The target is a PadR family transcriptional regulator from the Patescibacteria group.

Target sequence: MEPFERFKRLNTEGNLWIYILSLGKEEEICDKDIRRLIFEKFSFLPNVFLVKRVLYRLKRNEYIKIGKYKGERAYKTTEKGLRELEEMKRFCHKLLQKV

Starting antibody Fv, each chain numbered sequentially: VH: EVQLQQSGPELVKPGASVKMSCKASGYNITNYYMHWVKQKPGQGLEWIGYIYPDDGETKYNEKFKGKATLTSDKSSSTAYMELSSLTSEDSAVYYCARLAVRYYWGQGTLVTVSA VL: DIVMTQSPATLSVTPGDRVSLSCRASQSISDKLHWYRQKSHESPRLLIKYASTLESGIPSRFSGSGSGSDFTLSINSVEPEDVGVYYCQNDKNYPLTFGSGTKLEIK

This is the structural model for those sequences.
Amino acid sequence: MEPFERFKRLNTEGNLWIYILSLGKEEEICDKDIRRLIFEKFSFLPNVFLVKRVLYRLKRNEYIKIGKYKGERAYKTTEKGLRELEEMKRFCHKLLQKV
Amino acid sequence: EVQLQQSGPELVKPGASVKMSCKASGYNITNYYMHWVKQKPGQGLEWIGYIYPDDGETKYNEKFKGKATLTSDKSSSTAYMELSSLTSEDSAVYYCARLAVRYYWGQGTLVTVSA
Amino acid sequence: DIVMTQSPATLSVTPGDRVSLSCRASQSISDKLHWYRQKSHESPRLLIKYASTLESGIPSRFSGSGSGSDFTLSINSVEPEDVGVYYCQNDKNYPLTFGSGTKLEIK
């Protein structure tokens, strides 16, 4: 596999938490809409079981809160989750300045 | 435009209580902690605590436990702080602040405790 | 509690000077250090977050450096509008703590 192709794979599905936290930062996101919204906004379609696993881990560690929105299971990103996104962005910015 | 609008100045007697407000606009108050900070005249900044309006979680600086009580009302996008058993040491400006992603401070509420 | 020690307490400068303000934490706080300026009769304003990240809307003459326990805020060419008190803030552990401030004055 070419190095950049590996980079893309590791940083789309391999770091799915980035996109889940990003979707939920301003509003509740219904679980049924997650894969569609990721495809529309980020141009990849994550595996449904991976989405479920990542949601569970993010909820367990309080990076998201899960509840109901109009009768549907939904999540929203917490301030802890937003700070994690900011740290990732800060890391990436510093890294890109060196390469 | 994000704005934190605090209630007006308070002149109170020793031993009384005061409750001040911080109304947030331009963002969803349930997404962020709301912090409270004390500043005595001509002095530095002292963190009082936070409330997370989403679920009402609070955390207090030990120095302010029993002195300050933090509450919020999601429906009015407003956070509150009540100070009890006021003394001259409580005379200060009190700020509310959002301290994540983008940082915003209210304009401050002046509390003057005078016999 | 993490004690934040700032020096000097007061700094008198001429416009155009390059200045450095020091902040030391009583224990390592990695990069979890923020800098504020407070002008007279105003709320604090964030200048630098996470030791070195310039906040949006802050002039590029401001910069921050350091990690661990020793941090520096630099102003490469002081302007008259920079008068105020500068505070560093620990964001590693609760309680959040502030330094006692450095007052910047124009001669």

Every structure and effect on binding described here comes from computation, not from experiment.

## Round 1

Heavy Y33 packs against target E79 and shares a backbone hydrogen bond with it, while heavy V101 touches target L82. What does heavy Y33K+V101I do?

Result: The pair is computed to be about neutral, so the starting design remains the parent. Lysine preserves tyrosine's contacts, isoleucine also reaches target E86, and light Y50 gains a hydrogen bond to that glutamate. These additions bring no clear predicted benefit.

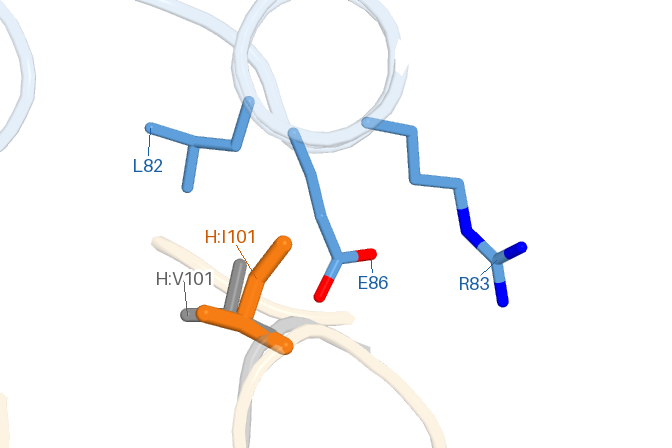
Heavy V101I beside target L82, R83 and E86, with the old side chain gray, the new one orange and target residues blue. Throughout, dashed lines are the polar contacts of just the one model drawn; the text follows the consensus of the predictions, so the two can differ.

## Round 2

Light D31 forms a salt bridge with target R90, and light S52 grazes target K94. How does light D31Y+S52D fare?

Result: It is computed to be favorable and becomes the parent. Light Y31 lies against target E87 and R90, hydrogen-bonding to the glutamate, while light D52 bridges to target R90 and K94. Light Y50 gains contacts, and light K32 loses its like-charge encounter with target R90. Relocating the acid probably preserves charge pairing while letting a ring cover the helix.

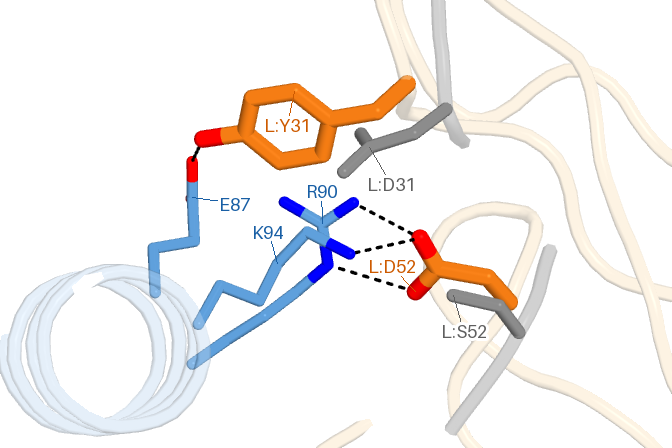
Light D31Y+S52D with target E87, R90 and K94.

## Round 3

Salt bridges join heavy D55 to target K65 and light K49 to target E86. What follows from heavy D55T + light K49R?

Result: The change is computed to be strongly unfavorable, and the parent stays. No reliable binding pose emerges. Threonine removes a charge and arginine reshapes one, so either could disrupt a bridge.

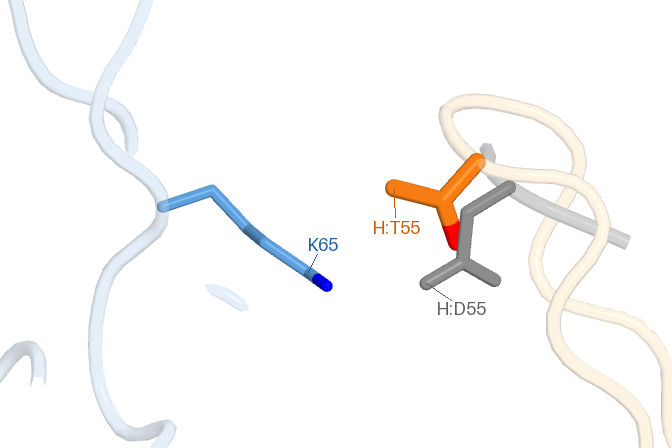
Heavy D55T with target K65.

## Round 4

Heavy Y33 still contacts target E79, and heavy V101 now has a backbone hydrogen bond with target E86. What about heavy Y33H+V101I?

Result: Computed to be favorable, both edits carry forward. Histidine adds a hydrogen bond to target E79, isoleucine nestles against target L82, R83 and E86, and light Y50 again hydrogen-bonds to target E86. Histidine's bond may explain the difference from round 1, but the parents differ too.

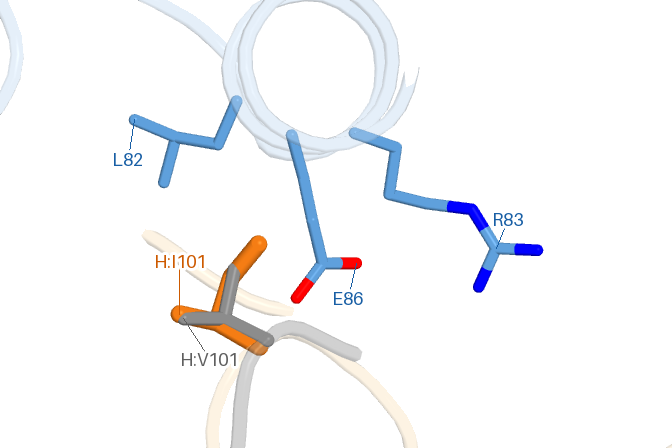
Heavy V101I with target L82, R83 and E86.

## Round 5

Heavy N31 hydrogen-bonds to target K76, and light T53 only brushes target R90. How does heavy N31E + light T53Q compare?

Result: This pair is computed to be highly unfavorable and is dropped. The binder cannot be placed with confidence. An acid near a lysine looks reasonable, and the parent's contacts do not explain the loss.

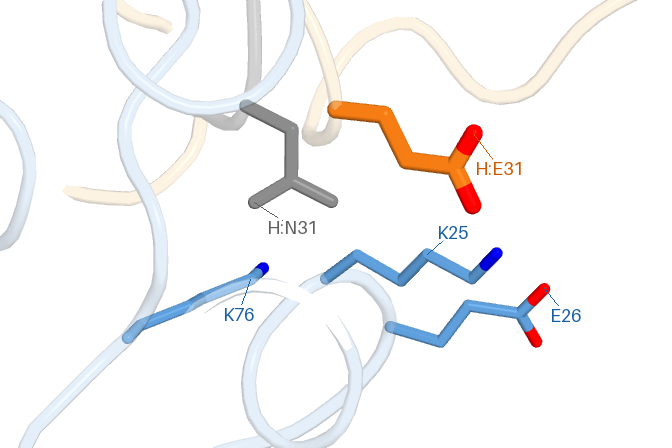
Heavy N31E with target K25, E26 and K76.

## Round 6

Heavy I101 rests against target L82, R83 and E86, the last also paired with light K49. What happens with heavy I101G + light K49T?

Result: The effect is computed to be strongly unfavorable, leaving the parent unchanged. The pose is uncertain, plausibly because both the hydrophobic side chain and the positive charge beside target E86 are gone.

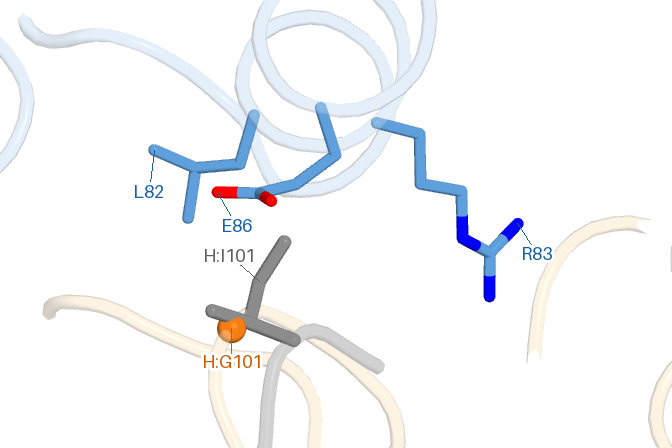
Heavy I101G with target L82, R83 and E86.

## Round 7

Heavy Y52 skims target T78 and E79, while heavy I101 covers target L82, R83 and E86. What comes of enlarging both with heavy Y52W+I101Y?

Result: The parent stays, as this is computed to be very unfavorable. Tryptophan packs against target K65, K76 and T78, but tyrosine only grazes target K25, E86 and K89. Target E79 loses heavy Y32's packing and trades a hydrogen bond from heavy H33 to heavy H35. Tyrosine may fit isoleucine's space poorly, though either ring could shift the binder.

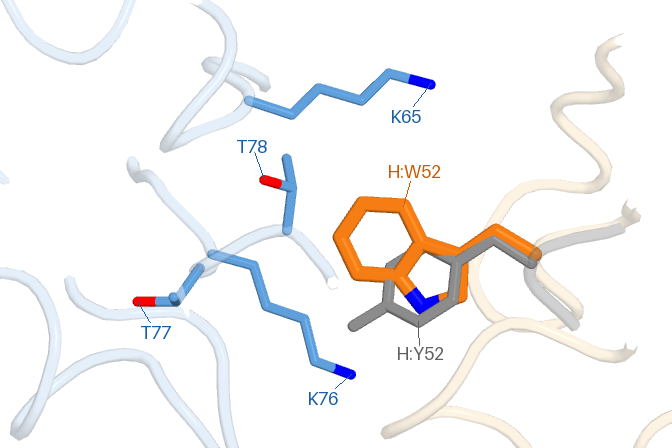
Heavy Y52W with target K65, K76, T77 and T78, the old binder overlaid on the new pose.

## Round 8

Heavy Y52 again starts at the edge of target T78 and E79, with heavy I101 against target L82, R83 and E86. How does heavy Y52Q+I101Y do?

Result: It too is computed to be very unfavorable and is discarded. No dependable pose is found. Suspicion falls on heavy I101Y, shared with round 7, although both rounds also remove heavy Y52.

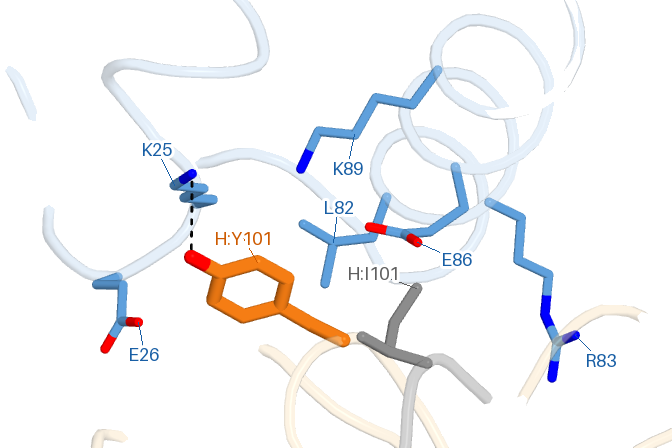
Heavy I101Y with target K25, E26, L82, R83, E86 and K89.

## Round 9

Light K32 pairs with target E87, and light D91 with target R83. Light Y50 spans target E86, E87 and R90 through packing and hydrogen bonds. What does light K32R+Y50Q+D91S do?

Result: Together the edits are computed to be strongly unfavorable, and none is kept. The binder's position is unresolved. Losing a broad ring and an acid while reshaping another salt bridge probably removes too much support.

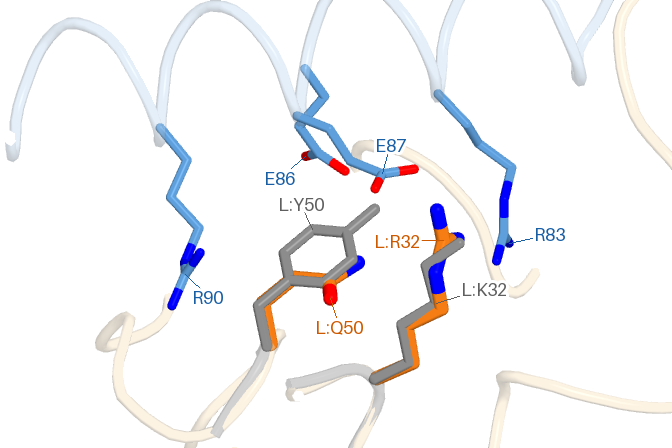
Light K32R+Y50Q with target R83, E86, E87 and R90, the variant overlaid on the parent's pose.

## Round 10

Heavy D54 now hardly reaches target K65, while the framework residue light K49 bridges to target E86. What is the effect of heavy D54S + light K49G?

Result: Computed to be highly unfavorable, the pair is set aside. Neither new residue keeps a consistent target contact. Light Y50 loses its hydrogen bond and packing with target E86, and light Y31 its packing with target R90. The lysine may help hold this whole patch together.

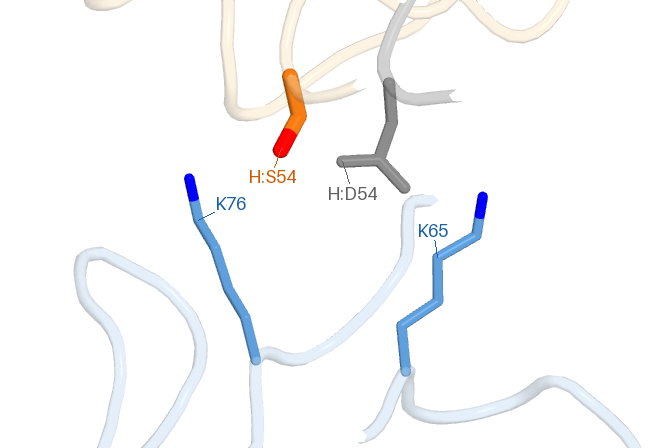
Heavy D54S with target K65 and K76.

## Round 11

Light Y31 covers target E87 and R90 and hydrogen-bonds to the former, while heavy D54 grazes target K65. What about heavy D54S + light Y31F?

Result: The change is computed to be roughly neutral, and the parent is retained. Serine still grazes the lysine, and phenylalanine keeps the packing without the hydrogen bond. This suggests that the ring matters more than its hydroxyl, and that light K49G drives the loss in round 10.

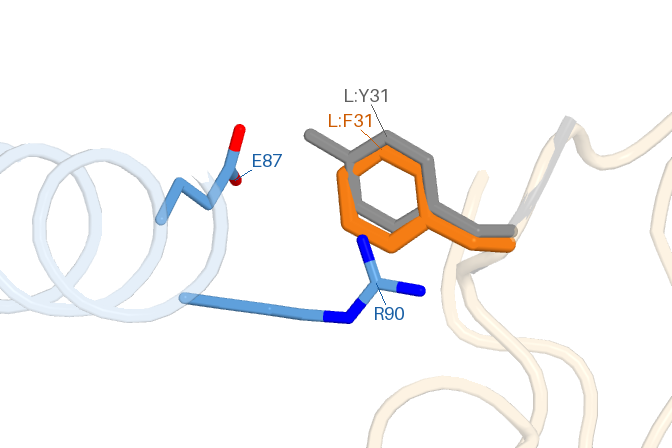
Light Y31F with target E87 and R90.

## Round 12

Heavy N31 hydrogen-bonds to target K76. Light Y50 lies across target E86, E87 and R90, with hydrogen bonds to the first and last. How does heavy N31H + light Y50L fare?

Result: It is computed to be strongly unfavorable, so the parent stands. Leucine retains the packing but neither hydrogen bond, histidine turns to target E26, and heavy Y32 and A100 lose packing contacts. Heavy D54 also nears the like-charged target E28. Either edit could cause this apparent shift.

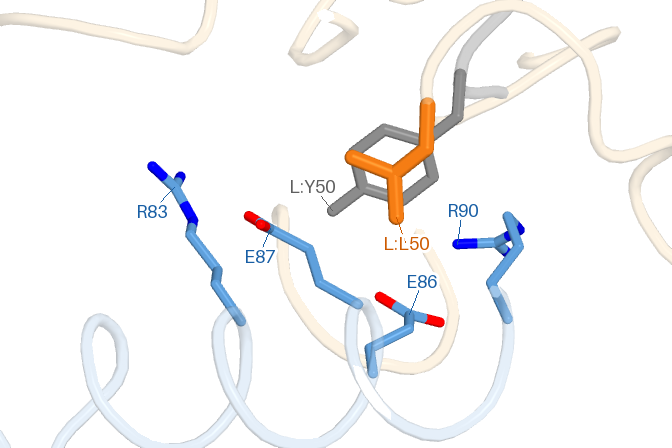
Light Y50L with target R83, E86, E87 and R90.

## Round 13

Heavy Y32 sits against target E79 and L82, and light D91 pairs with target R83. What follows from heavy Y32T + light D91T?

Result: These edits are computed to be very unfavorable and are not kept. No trustworthy pose appears. Small, neutral threonine probably cannot replace the ring's surface, the acid's charge, or both.

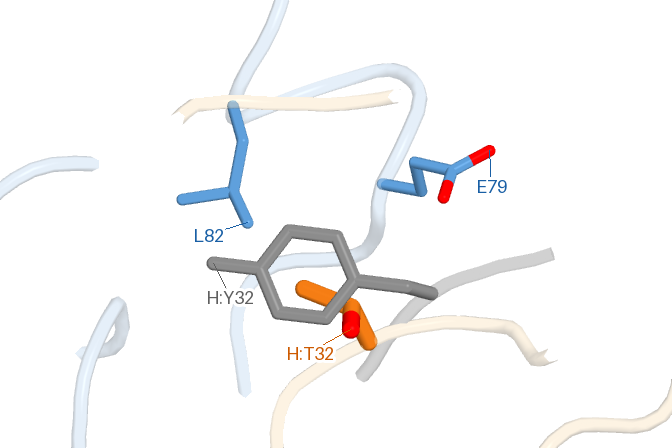
Heavy Y32T with target E79 and L82.

## Round 14

Heavy H33 packs and hydrogen-bonds with target E79, heavy D54 brushes target K65, and heavy R102 has no lasting target contact. What does heavy H33K+D54I+R102E do?

Result: The trio is computed to be favorable and becomes the parent. Lysine keeps the packing and backbone bond but loses histidine's extra hydrogen bond. Heavy I54 and D55 pack against target K65, and heavy Y52 against target T78, while heavy A100 loses its packing with target R83. Closer CDR-H2 packing may outweigh the losses, though heavy E102, still without a stable contact, could contribute indirectly.

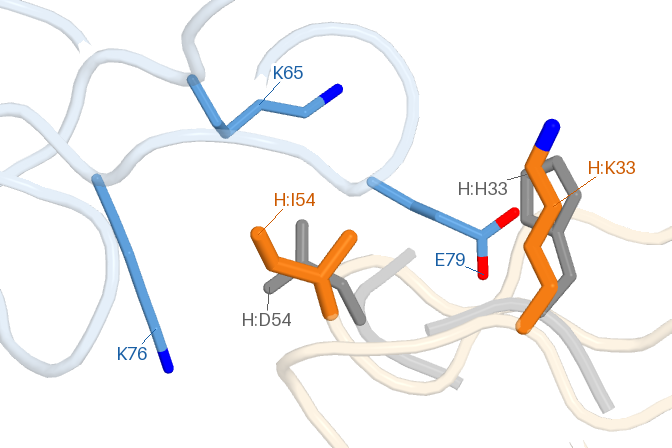
Heavy H33K+D54I with target K65, K76 and E79.

## Round 15

Heavy I101 contacts target L82, R83 and E86, while light D52 bridges to target R90 and K94. How does heavy I101R + light D52W compare?

Result: The combination is computed to be strongly unfavorable, and the parent remains. No convincing pose is obtained. Arginine brings charge to a packing site and tryptophan cannot form salt bridges, so either may be responsible.

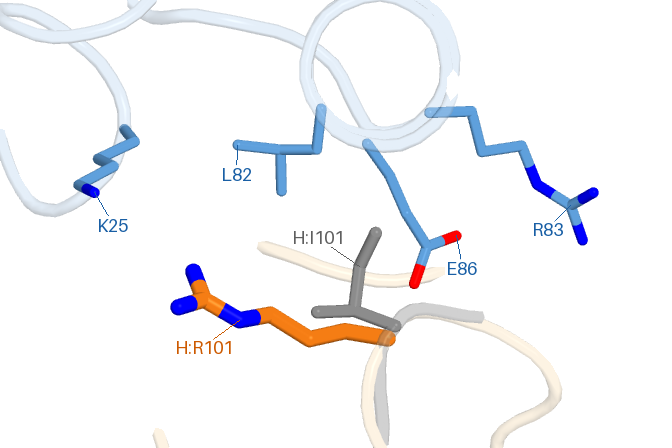
Heavy I101R with target K25, L82, R83 and E86, the variant overlaid on the parent's pose.

## What the predictions favor

The best design comes from round 14 and carries heavy Y33K+D54I+V101I+R102E and light D31Y+S52D. It is computed to be far more favorable than the start, with moderate confidence in its modelled interface.

Final sequence: VH: EVQLQQSGPELVKPGASVKMSCKASGYNITNYKMHWVKQKPGQGLEWIGYIYPIDGETKYNEKFKGKATLTSDKSSSTAYMELSSLTSEDSAVYYCARLAIEYYWGQGTLVTVSA VL: DIVMTQSPATLSVTPGDRVSLSCRASQSISYKLHWYRQKSHESPRLLIKYADTLESGIPSRFSGSGSGSDFTLSINSVEPEDVGVYYCQNDKNYPLTFGSGTKLEIK

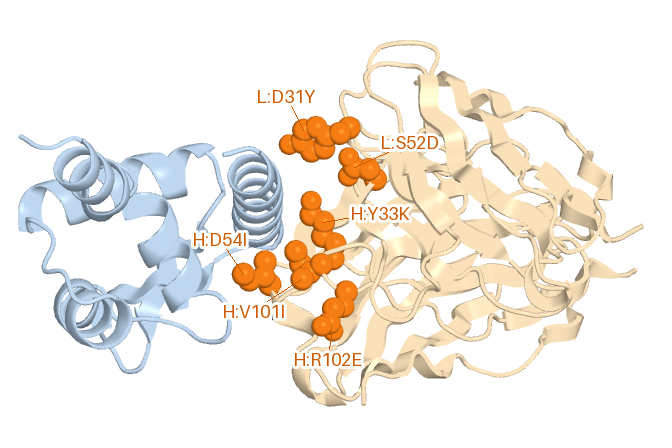
The final complex, with the target pale blue, the binder pale orange and side chains that differ from the start as orange spheres.

Along the target's helix from E79 to K94, the predictions favor complementary charges: light D91 for target R83, light K49 for target E86, light K32 for target E87, and light D52 for target R90 and K94. They also favor packing from isoleucine at heavy 101, tyrosines at heavy 32 and light 50, and tyrosine or phenylalanine at light 31. Beside the helix, heavy T30 and N31 hydrogen-bond to target K76, while hydrophobic heavy I54 and acidic heavy D55 meet target K65. Heavy 33 accepts several side chains, each keeping the backbone bond with target E79.

The predictions disfavor variants that replace light K49, Y50 or D91, remove the acid at heavy 55 or light 52, or put glycine, tyrosine or arginine at heavy 101. Those edits all come in combinations, so their individual costs remain inferences.